Engineer: The target is a proteophosphoglycan from Sphingomonadales, possibly one domain of it: MPYEPPPELSGLSLAEIAELAAARKLPPVAQWEPAHVDDSHMRIAADGRWFHEDGEIRRPAMVRAFAALLTRDKEGRHWLVTPSQKLSIEVEDAAFIAVDLKREGSDIAFRLNTDDLVIAGPDHPIRSHGDPDTPALYLRVRNGTEARLNRSTYAQLVEIALENEELAVTSGGASFPLVPA

The starting design is a 68-residue minibinder: HLSDELRLIVFYLVNYARHPELFDVNTFMEVVEEAPEEDLKQLKISPSLSVETIKKRVIEFYEKYVKQ

A model of the two together, with the target as the first chain:
Amino acid sequence: MPYEPPPELSGLSLAEIAELAAARKLPPVAQWEPAHVDDSHMRIAADGRWFHEDGEIRRPAMVRAFAALLTRDKEGRHWLVTPSQKLSIEVEDAAFIAVDLKREGSDIAFRLNTDDLVIAGPDHPIRSHGDPDTPALYLRVRNGTEARLNRSTYAQLVEIALENEELAVTSGGASFPLVPA
Amino acid sequence: HLSDELRLIVFYLVNYARHPELFDVNTFMEVVEEAPEEDLKQLKISPSLSVETIKKRVIEFYEKYVKQ
Repeated sequence: MPYEPPPELSGLSLAEIAELAAARKLPPVAQWEPAHVDDSHMRIAADGRWFHEDGEIRRPAMVRAFAALLTRDKEGRHWLVTPSQKLSIEVEDAAFIAVDLKREGSDIAFRLNTDDLVIAGPDHPIRSHGDPDTPALYLRVRNGTEARLNRSTYAQLVEIALENEELAVTSGGASFPLVPA
Repeated sequence: HLSDELRLIVFYLVNYARHPELFDVNTFMEVVEEAPEEDLKQLKISPSLSVETIKKRVIEFYEKYVKQ
């Protein structure tokens, strides 16, 4: 059966988005402590494209499959983790890209380039970094990894924040400033 | 000699096939369905085979040609 991506966010309620996100079957990579450490020879570019050595990994199923194995440790290093192996992977900016969002009531959901759906909140906070005039915005995804908001998603989130004149957004019962501290 | 793409496909499929606790038939078959025909030919698999046959042939290929 061919892969069928989730519908566009505009066609989903937040309840449907939460159901899809909760139904996602992910490997429990955080539970594994593999003994073998090596290098994957893979890289995630700042724009979200994946490479192995000199070649781009263009097949979305392969990207989704590898992305399900990603972790980011406390030193900021990224790994692809299986029960038997831990493979380093170079990440230029963030492991994921947030490519769309939807606000409904007091919640904000994001779609990632990997078709992951994430609702911002205490478990998936939004943080800012860099130049206070044009900060980079990141969404926590899973296992320490983050998604960089792309330009259009950034603009949408700033529009939401400006409704309150505080340059902050609320989602999942928490407030997230969009300017670096 | 194995192409880089074939090695990546085999790496993914074998890890998922060998680890029942992480196996997800939909994810596994997405990779098989997207793989280039030349790679599927070398693995002697196709999306029309049973999942169990595909798992068996991928593991056999890995053990025979990738080692150890």

How does it sit?

Analyst: Every structure and binding change here comes from computational prediction, not laboratory measurement. On the binder's first helix, Leu8, Ile9, Phe11 and Tyr12 cover a largely nonpolar target surface including Ile57, Met62, Ala65 and Phe66, while Glu5 forms a salt bridge with target Arg59. On the second helix, Val31 rests against target Ala61 and Met62, Glu30 pairs with target Arg64, and Glu34 meets the start of the target helix at Pro60.

Engineer: What does mutating the binder's glutamate 34 to arginine do?

Analyst: It is predicted to impair binding. Glu34 hydrogen-bonds to the backbone of target Ala61 and, through its own backbone, to target Arg59. The mutant cannot be placed reliably, but a positive charge probably suits neither the exposed amides at a helix start nor the neighbouring arginine.

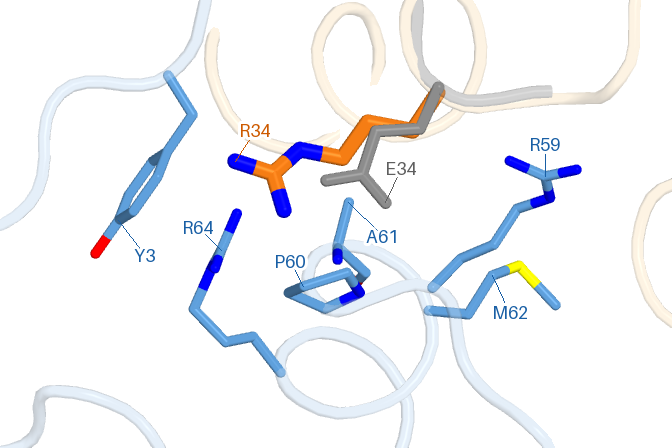
Glutamate 34 (gray) to arginine (orange), overlaid on the earlier pose, with target residues including Arg59 and Ala61 in blue. Here and below, any dashes link polar atoms that lie close in one sampled model; a bond that most other predictions lack is treated as absent in the text.

Engineer: And glutamate 34 to lysine?

Analyst: Predicted affinity falls here too, and no dependable binding mode emerges. Lysine is slimmer than arginine, which suggests that their shared charge, or the missing carboxylate, matters more than shape.

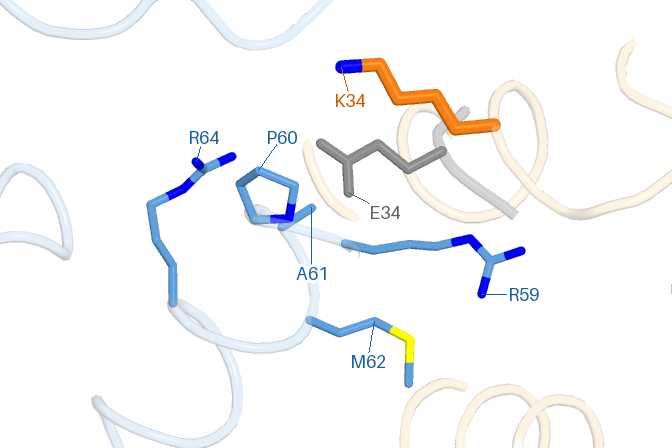
Glutamate 34 to lysine, with target Arg59, Pro60 and Ala61.

Engineer: What about valine 31 to tyrosine?

Analyst: That mutant is expected to be a weaker binder. Valine fits against target Ala61 and Met62, where a large ring may lack room. The mutant's placement is uncertain, so crowding is only an inference.

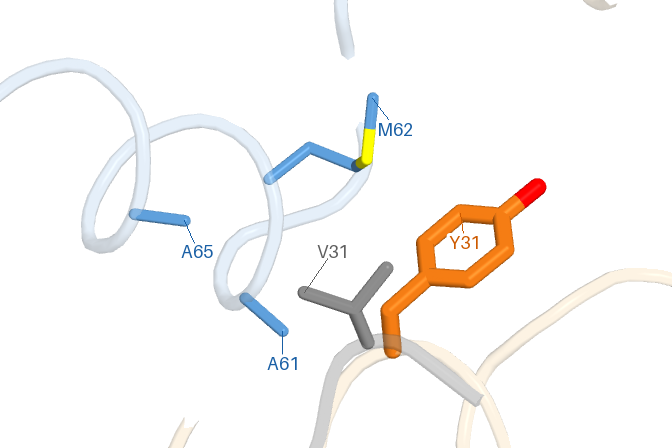
Valine 31 to tyrosine, overlaid on the earlier pose beside target Ala61, Met62 and Ala65.

Engineer: On the first helix, leucine 8 to arginine?

Analyst: Predicted affinity falls. Leucine lies against target His52 and Ile57, while the mutant finds no convincing position. Trading a hydrophobic contact for a partly buried charge is a plausible cost.

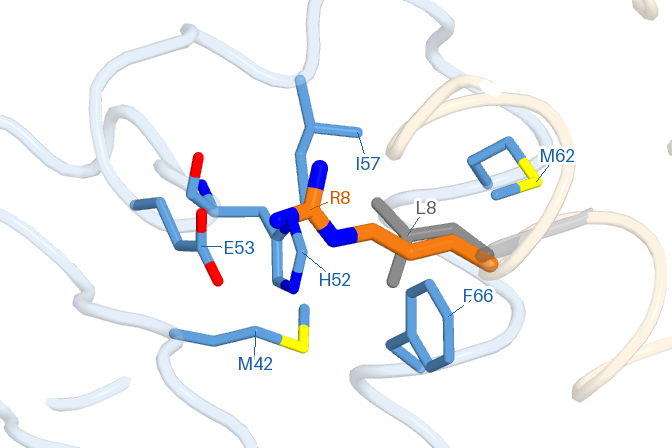
Leucine 8 to arginine, overlaid on the earlier pose near target His52, Ile57 and Phe66.

Engineer: In the loop between those helices, phenylalanine 23 to tyrosine?

Analyst: Predicted affinity rises sharply, and this mutant becomes the incumbent, the design that further mutations build on. Phenylalanine has no consistent contact, whereas tyrosine nestles against target Pro27, Trp32 and Pro83, rings that suit an aromatic partner. Binder Phe11, Asp24 and Glu33 also gain contacts with target Thr82, Lys25 and Pro2 respectively, though binder Leu22 leaves Pro27. The added hydroxyl shows no hydrogen bond to the target, so it may act by settling the loop differently.

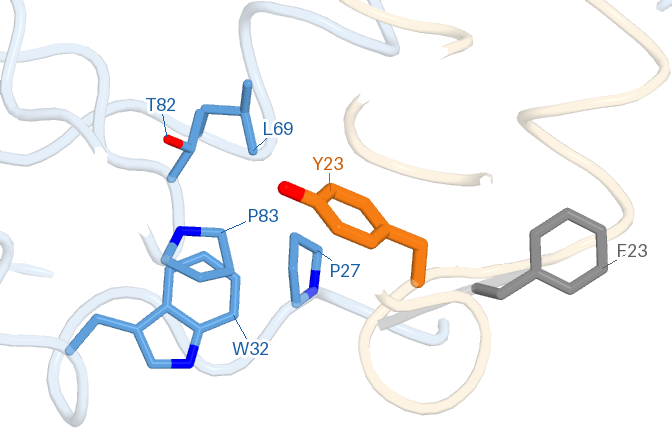
Phenylalanine 23 to tyrosine, with target Pro27, Trp32 and Pro83.

Engineer: How does isoleucine 9 to glutamine fare?

Analyst: It is predicted to impair binding severely. Both residues touch target Met62, and glutamine adds a hydrogen bond to target Arg59, which also gains a salt bridge with binder Glu34. Those polar gains apparently cannot replace a branched hydrocarbon against methionine.

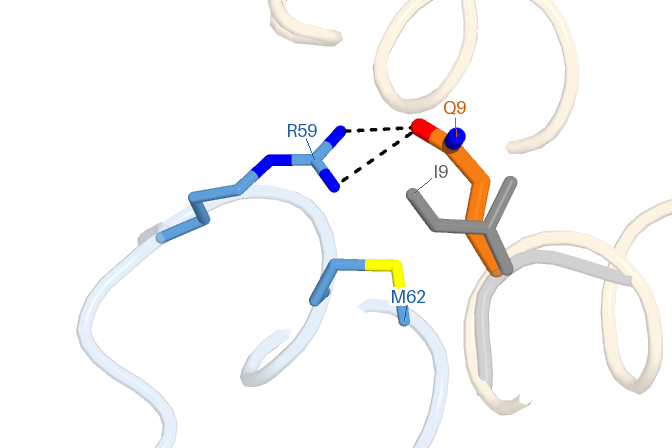
Isoleucine 9 to glutamine, with target Arg59 and Met62.

Engineer: Aspartate 24 to phenylalanine, in the loop?

Analyst: This is expected to be a much weaker binder. The ring keeps aspartate's contact with target Lys25 and reaches Leu26, but removes a negative charge beside the lysine. Elsewhere, binder Phe11 loses target Thr82, and binder Glu34 loses a hydrogen bond the incumbent makes to the target's Met62 backbone. The whole interface may shift.

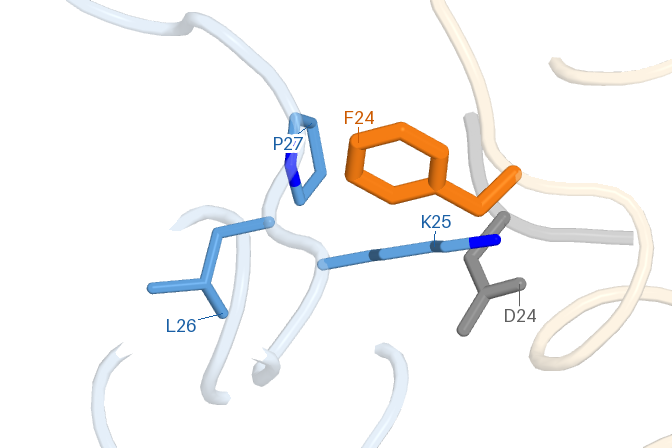
Aspartate 24 to phenylalanine, with target Lys25, Leu26 and Pro27.

Engineer: What happens with glutamate 34 to glutamine?

Analyst: Predicted affinity falls steeply. Glutamine still bonds to the target's Ala61 backbone but lets go of Arg59, Pro60 and Met62. Since the size hardly changes, this points to the charged carboxylate, whose oxygens can both accept hydrogen bonds from backbone amides.

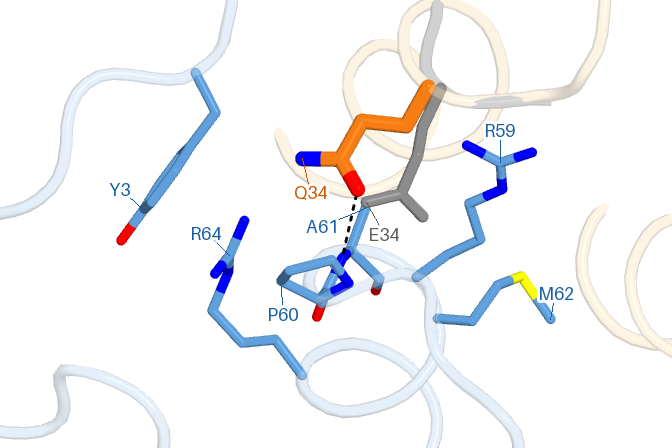
Glutamate 34 to glutamine, with target Arg59, Ala61 and Met62.

Engineer: Valine 31 to threonine?

Analyst: It is predicted to impair binding greatly, leaving no trustworthy pose. Threonine has nearly valine's shape but swaps a methyl for a hydroxyl, so the patch at target Ala61 and Met62 seems to need a nonpolar partner.

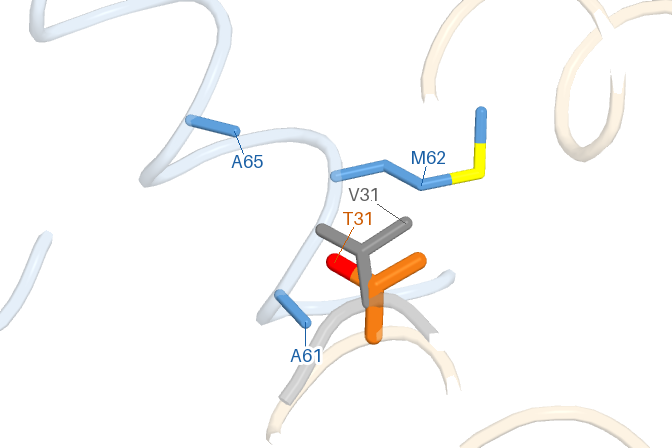
Valine 31 to threonine, with target Ala61, Met62 and Ala65.

Engineer: And glutamate 34 to aspartate?

Analyst: The mutant is expected to be a weaker binder, though the loss is smaller than with glutamine. Hydrogen bonds to target Arg59 and Ala61 survive, while the Pro60 contact and the bond to the Met62 backbone disappear. Charge appears to preserve part of the interaction, with glutamate's reach needed for the rest.

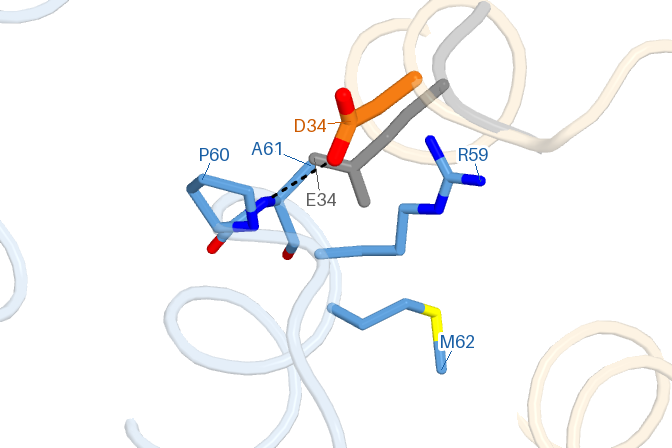
Glutamate 34 to aspartate, with target Arg59, Pro60, Ala61 and Met62.

Engineer: What of tyrosine 12 to glutamate, on the first helix?

Analyst: Predicted affinity falls a long way. Glutamate retains tyrosine's contact with target Ala65, touches Phe66 and hydrogen-bonds to its backbone. The contacts alone don't explain the loss, although stripping water from a charge on this nonpolar surface could be costly.

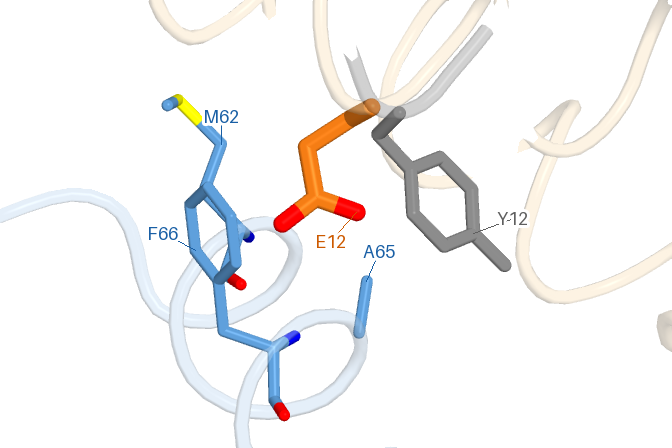
Tyrosine 12 to glutamate, with target Met62, Ala65 and Phe66.

Engineer: Glutamate 30 to leucine, on the second?

Analyst: That is expected to be a far weaker binder. Either side chain lies against target Tyr3, but in the mutant, binder Glu34 loses its bond to the target's Met62 backbone, and binder Asp4 sits near the like-charged target Glu53. Removing an acid near target Arg64 may also matter, though the starting salt bridge is not seen in the incumbent.

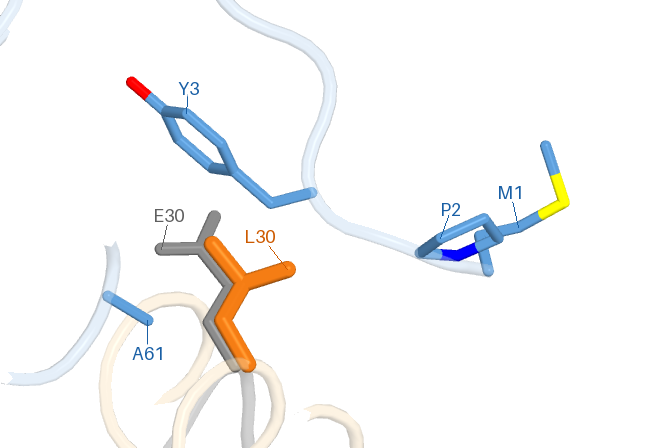
Glutamate 30 to leucine, with target Pro2, Tyr3 and Ala61.

Engineer: Valine 31 to histidine?

Analyst: It is predicted to impair binding heavily, and the binder's position becomes uncertain. Histidine is both larger and more polar than valine, probably a poor match for target Ala61 and Met62.

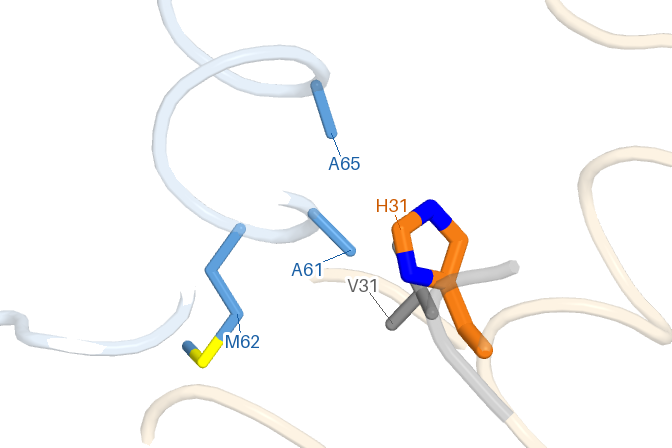
Valine 31 to histidine, with target Ala61, Met62 and Ala65.

Engineer: Asparagine 15 to glutamine, on the first helix?

Analyst: It is predicted to improve binding, and joins Tyr23 in the new incumbent. Both amides rest against target Thr82, so the contacts offer no clear reason. The extra methylene might allow a more comfortable fit.

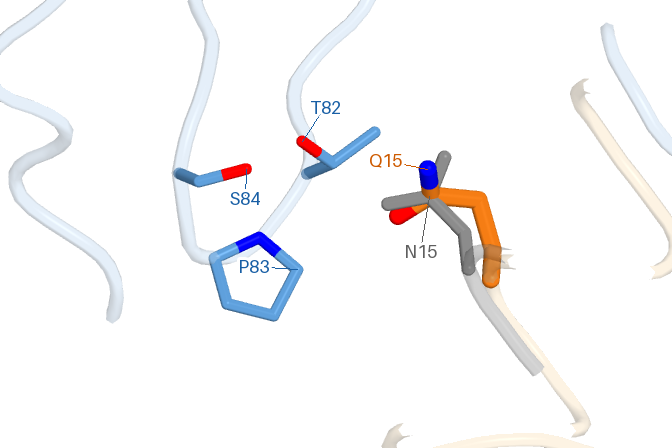
Asparagine 15 to glutamine, with target Thr82, Pro83 and Ser84.

Engineer: On that background, what does glutamate 34 to glutamine do?

Analyst: Predicted affinity falls again. Glutamine holds only target Ala61, giving up Arg59, Pro60 and Met62. Binder Glu33 gains a hydrogen bond to the target's Tyr3 backbone, apparently too little to compensate.

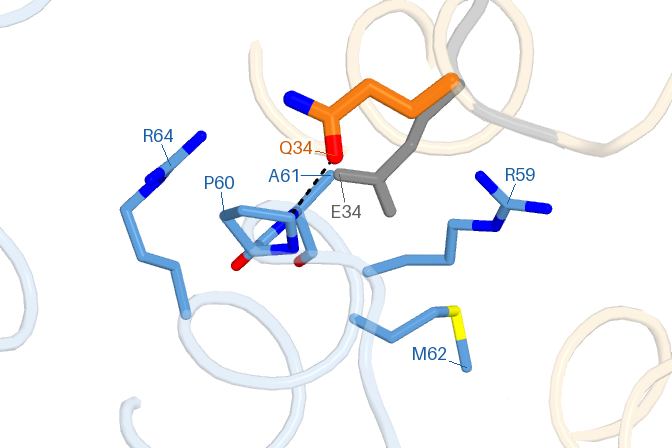
Glutamate 34 to glutamine, with target Arg59, Pro60, Ala61 and Met62.

Engineer: Leucine 22 to glutamate, in the loop?

Analyst: Predicted affinity is essentially unchanged, so the incumbent keeps leucine. Glutamate maintains the contact with target Trp32 and adds Pro28. This position may be exposed enough for the charge to stay in water.

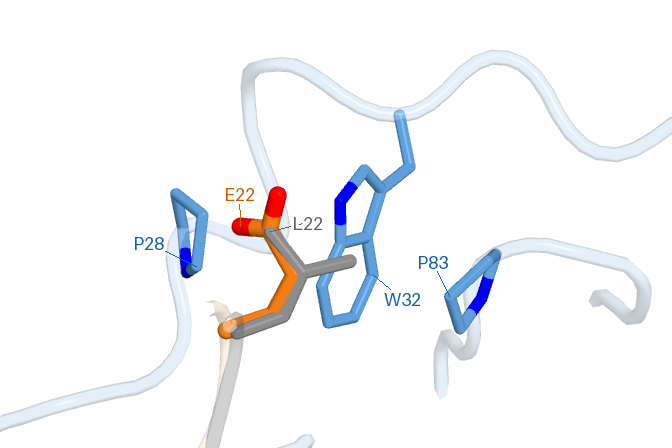
Leucine 22 to glutamate, with target Pro28, Trp32 and Pro83.

Engineer: How does valine 31 to tyrosine do in this incumbent?

Analyst: It is expected to be a much weaker binder. Valine's fit against target Ala61 and Met62 again gives way to an unresolved placement, suggesting that Tyr23 and Gln15 do nothing to make room for the ring.

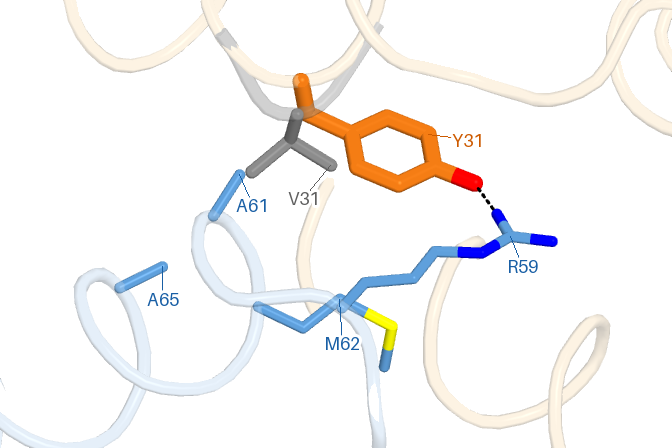
Valine 31 to tyrosine, with target Arg59, Ala61, Met62 and Ala65.

Engineer: Threonine 27 to methionine, on the second helix?

Analyst: Predicted affinity rises, and the mutation is kept. Threonine touches only target Ala65, while methionine extends across Ala61, Arg64 and Ala65. Its flexible, nonpolar chain plausibly covers the alanine methyls and the arginine's hydrocarbon stem.

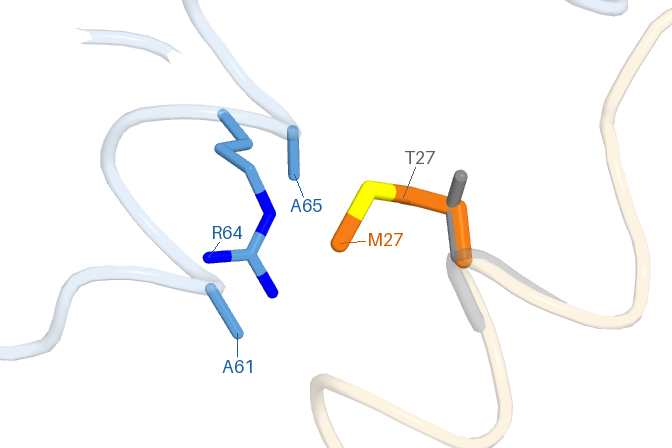
Threonine 27 to methionine, with target Ala61, Arg64 and Ala65.

Engineer: Which design comes out best overall?

Analyst: The one combining phenylalanine 23 to tyrosine, asparagine 15 to glutamine and threonine 27 to methionine: HLSDELRLIVFYLVQYARHPELYDVNMFMEVVEEAPEEDLKQLKISPSLSVETIKKRVIEFYEKYVKQ

It is expected to be a far stronger binder than the starting design, and its interface is predicted with confidence.

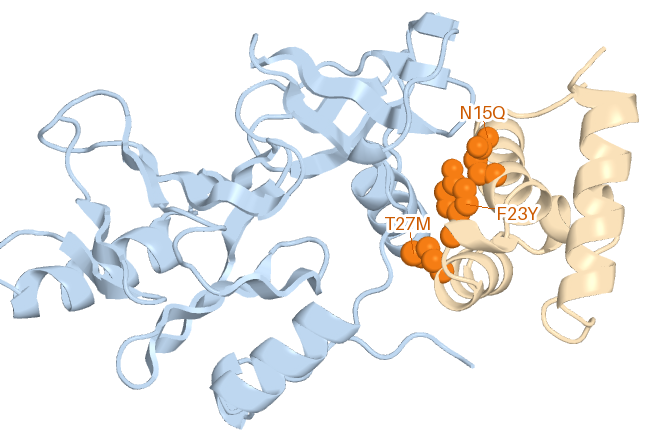
The final complex, with the target pale blue, the binder pale orange, and binder Gln15, Tyr23 and Met27 as orange spheres.

Engineer: So what does this target want from a binder?

Analyst: The predictions favor glutamate at 34, with the charge and length to cap the target helix at Ala61 and Met62, and small, nonpolar valine at 31 beside it. They favor keeping Leu8, Ile9 and Tyr12 on the hydrophobic face, along with the acids at 24 and 30. The predicted gains come from tyrosine at 23 against target Pro27 and Trp32, glutamine at 15 against target Thr82, and methionine at 27 along the target helix. Position 22 accepts either leucine or glutamate.

They disfavor reversing or removing the charge at 34 or shortening its side chain, adding bulk or polarity at 31, putting charged or strongly polar groups on the hydrophobic face, and swapping the acids at 24 or 30 for greasy residues. An extra hydrogen bond does not assure better predicted binding when it costs a well-placed hydrophobic side chain.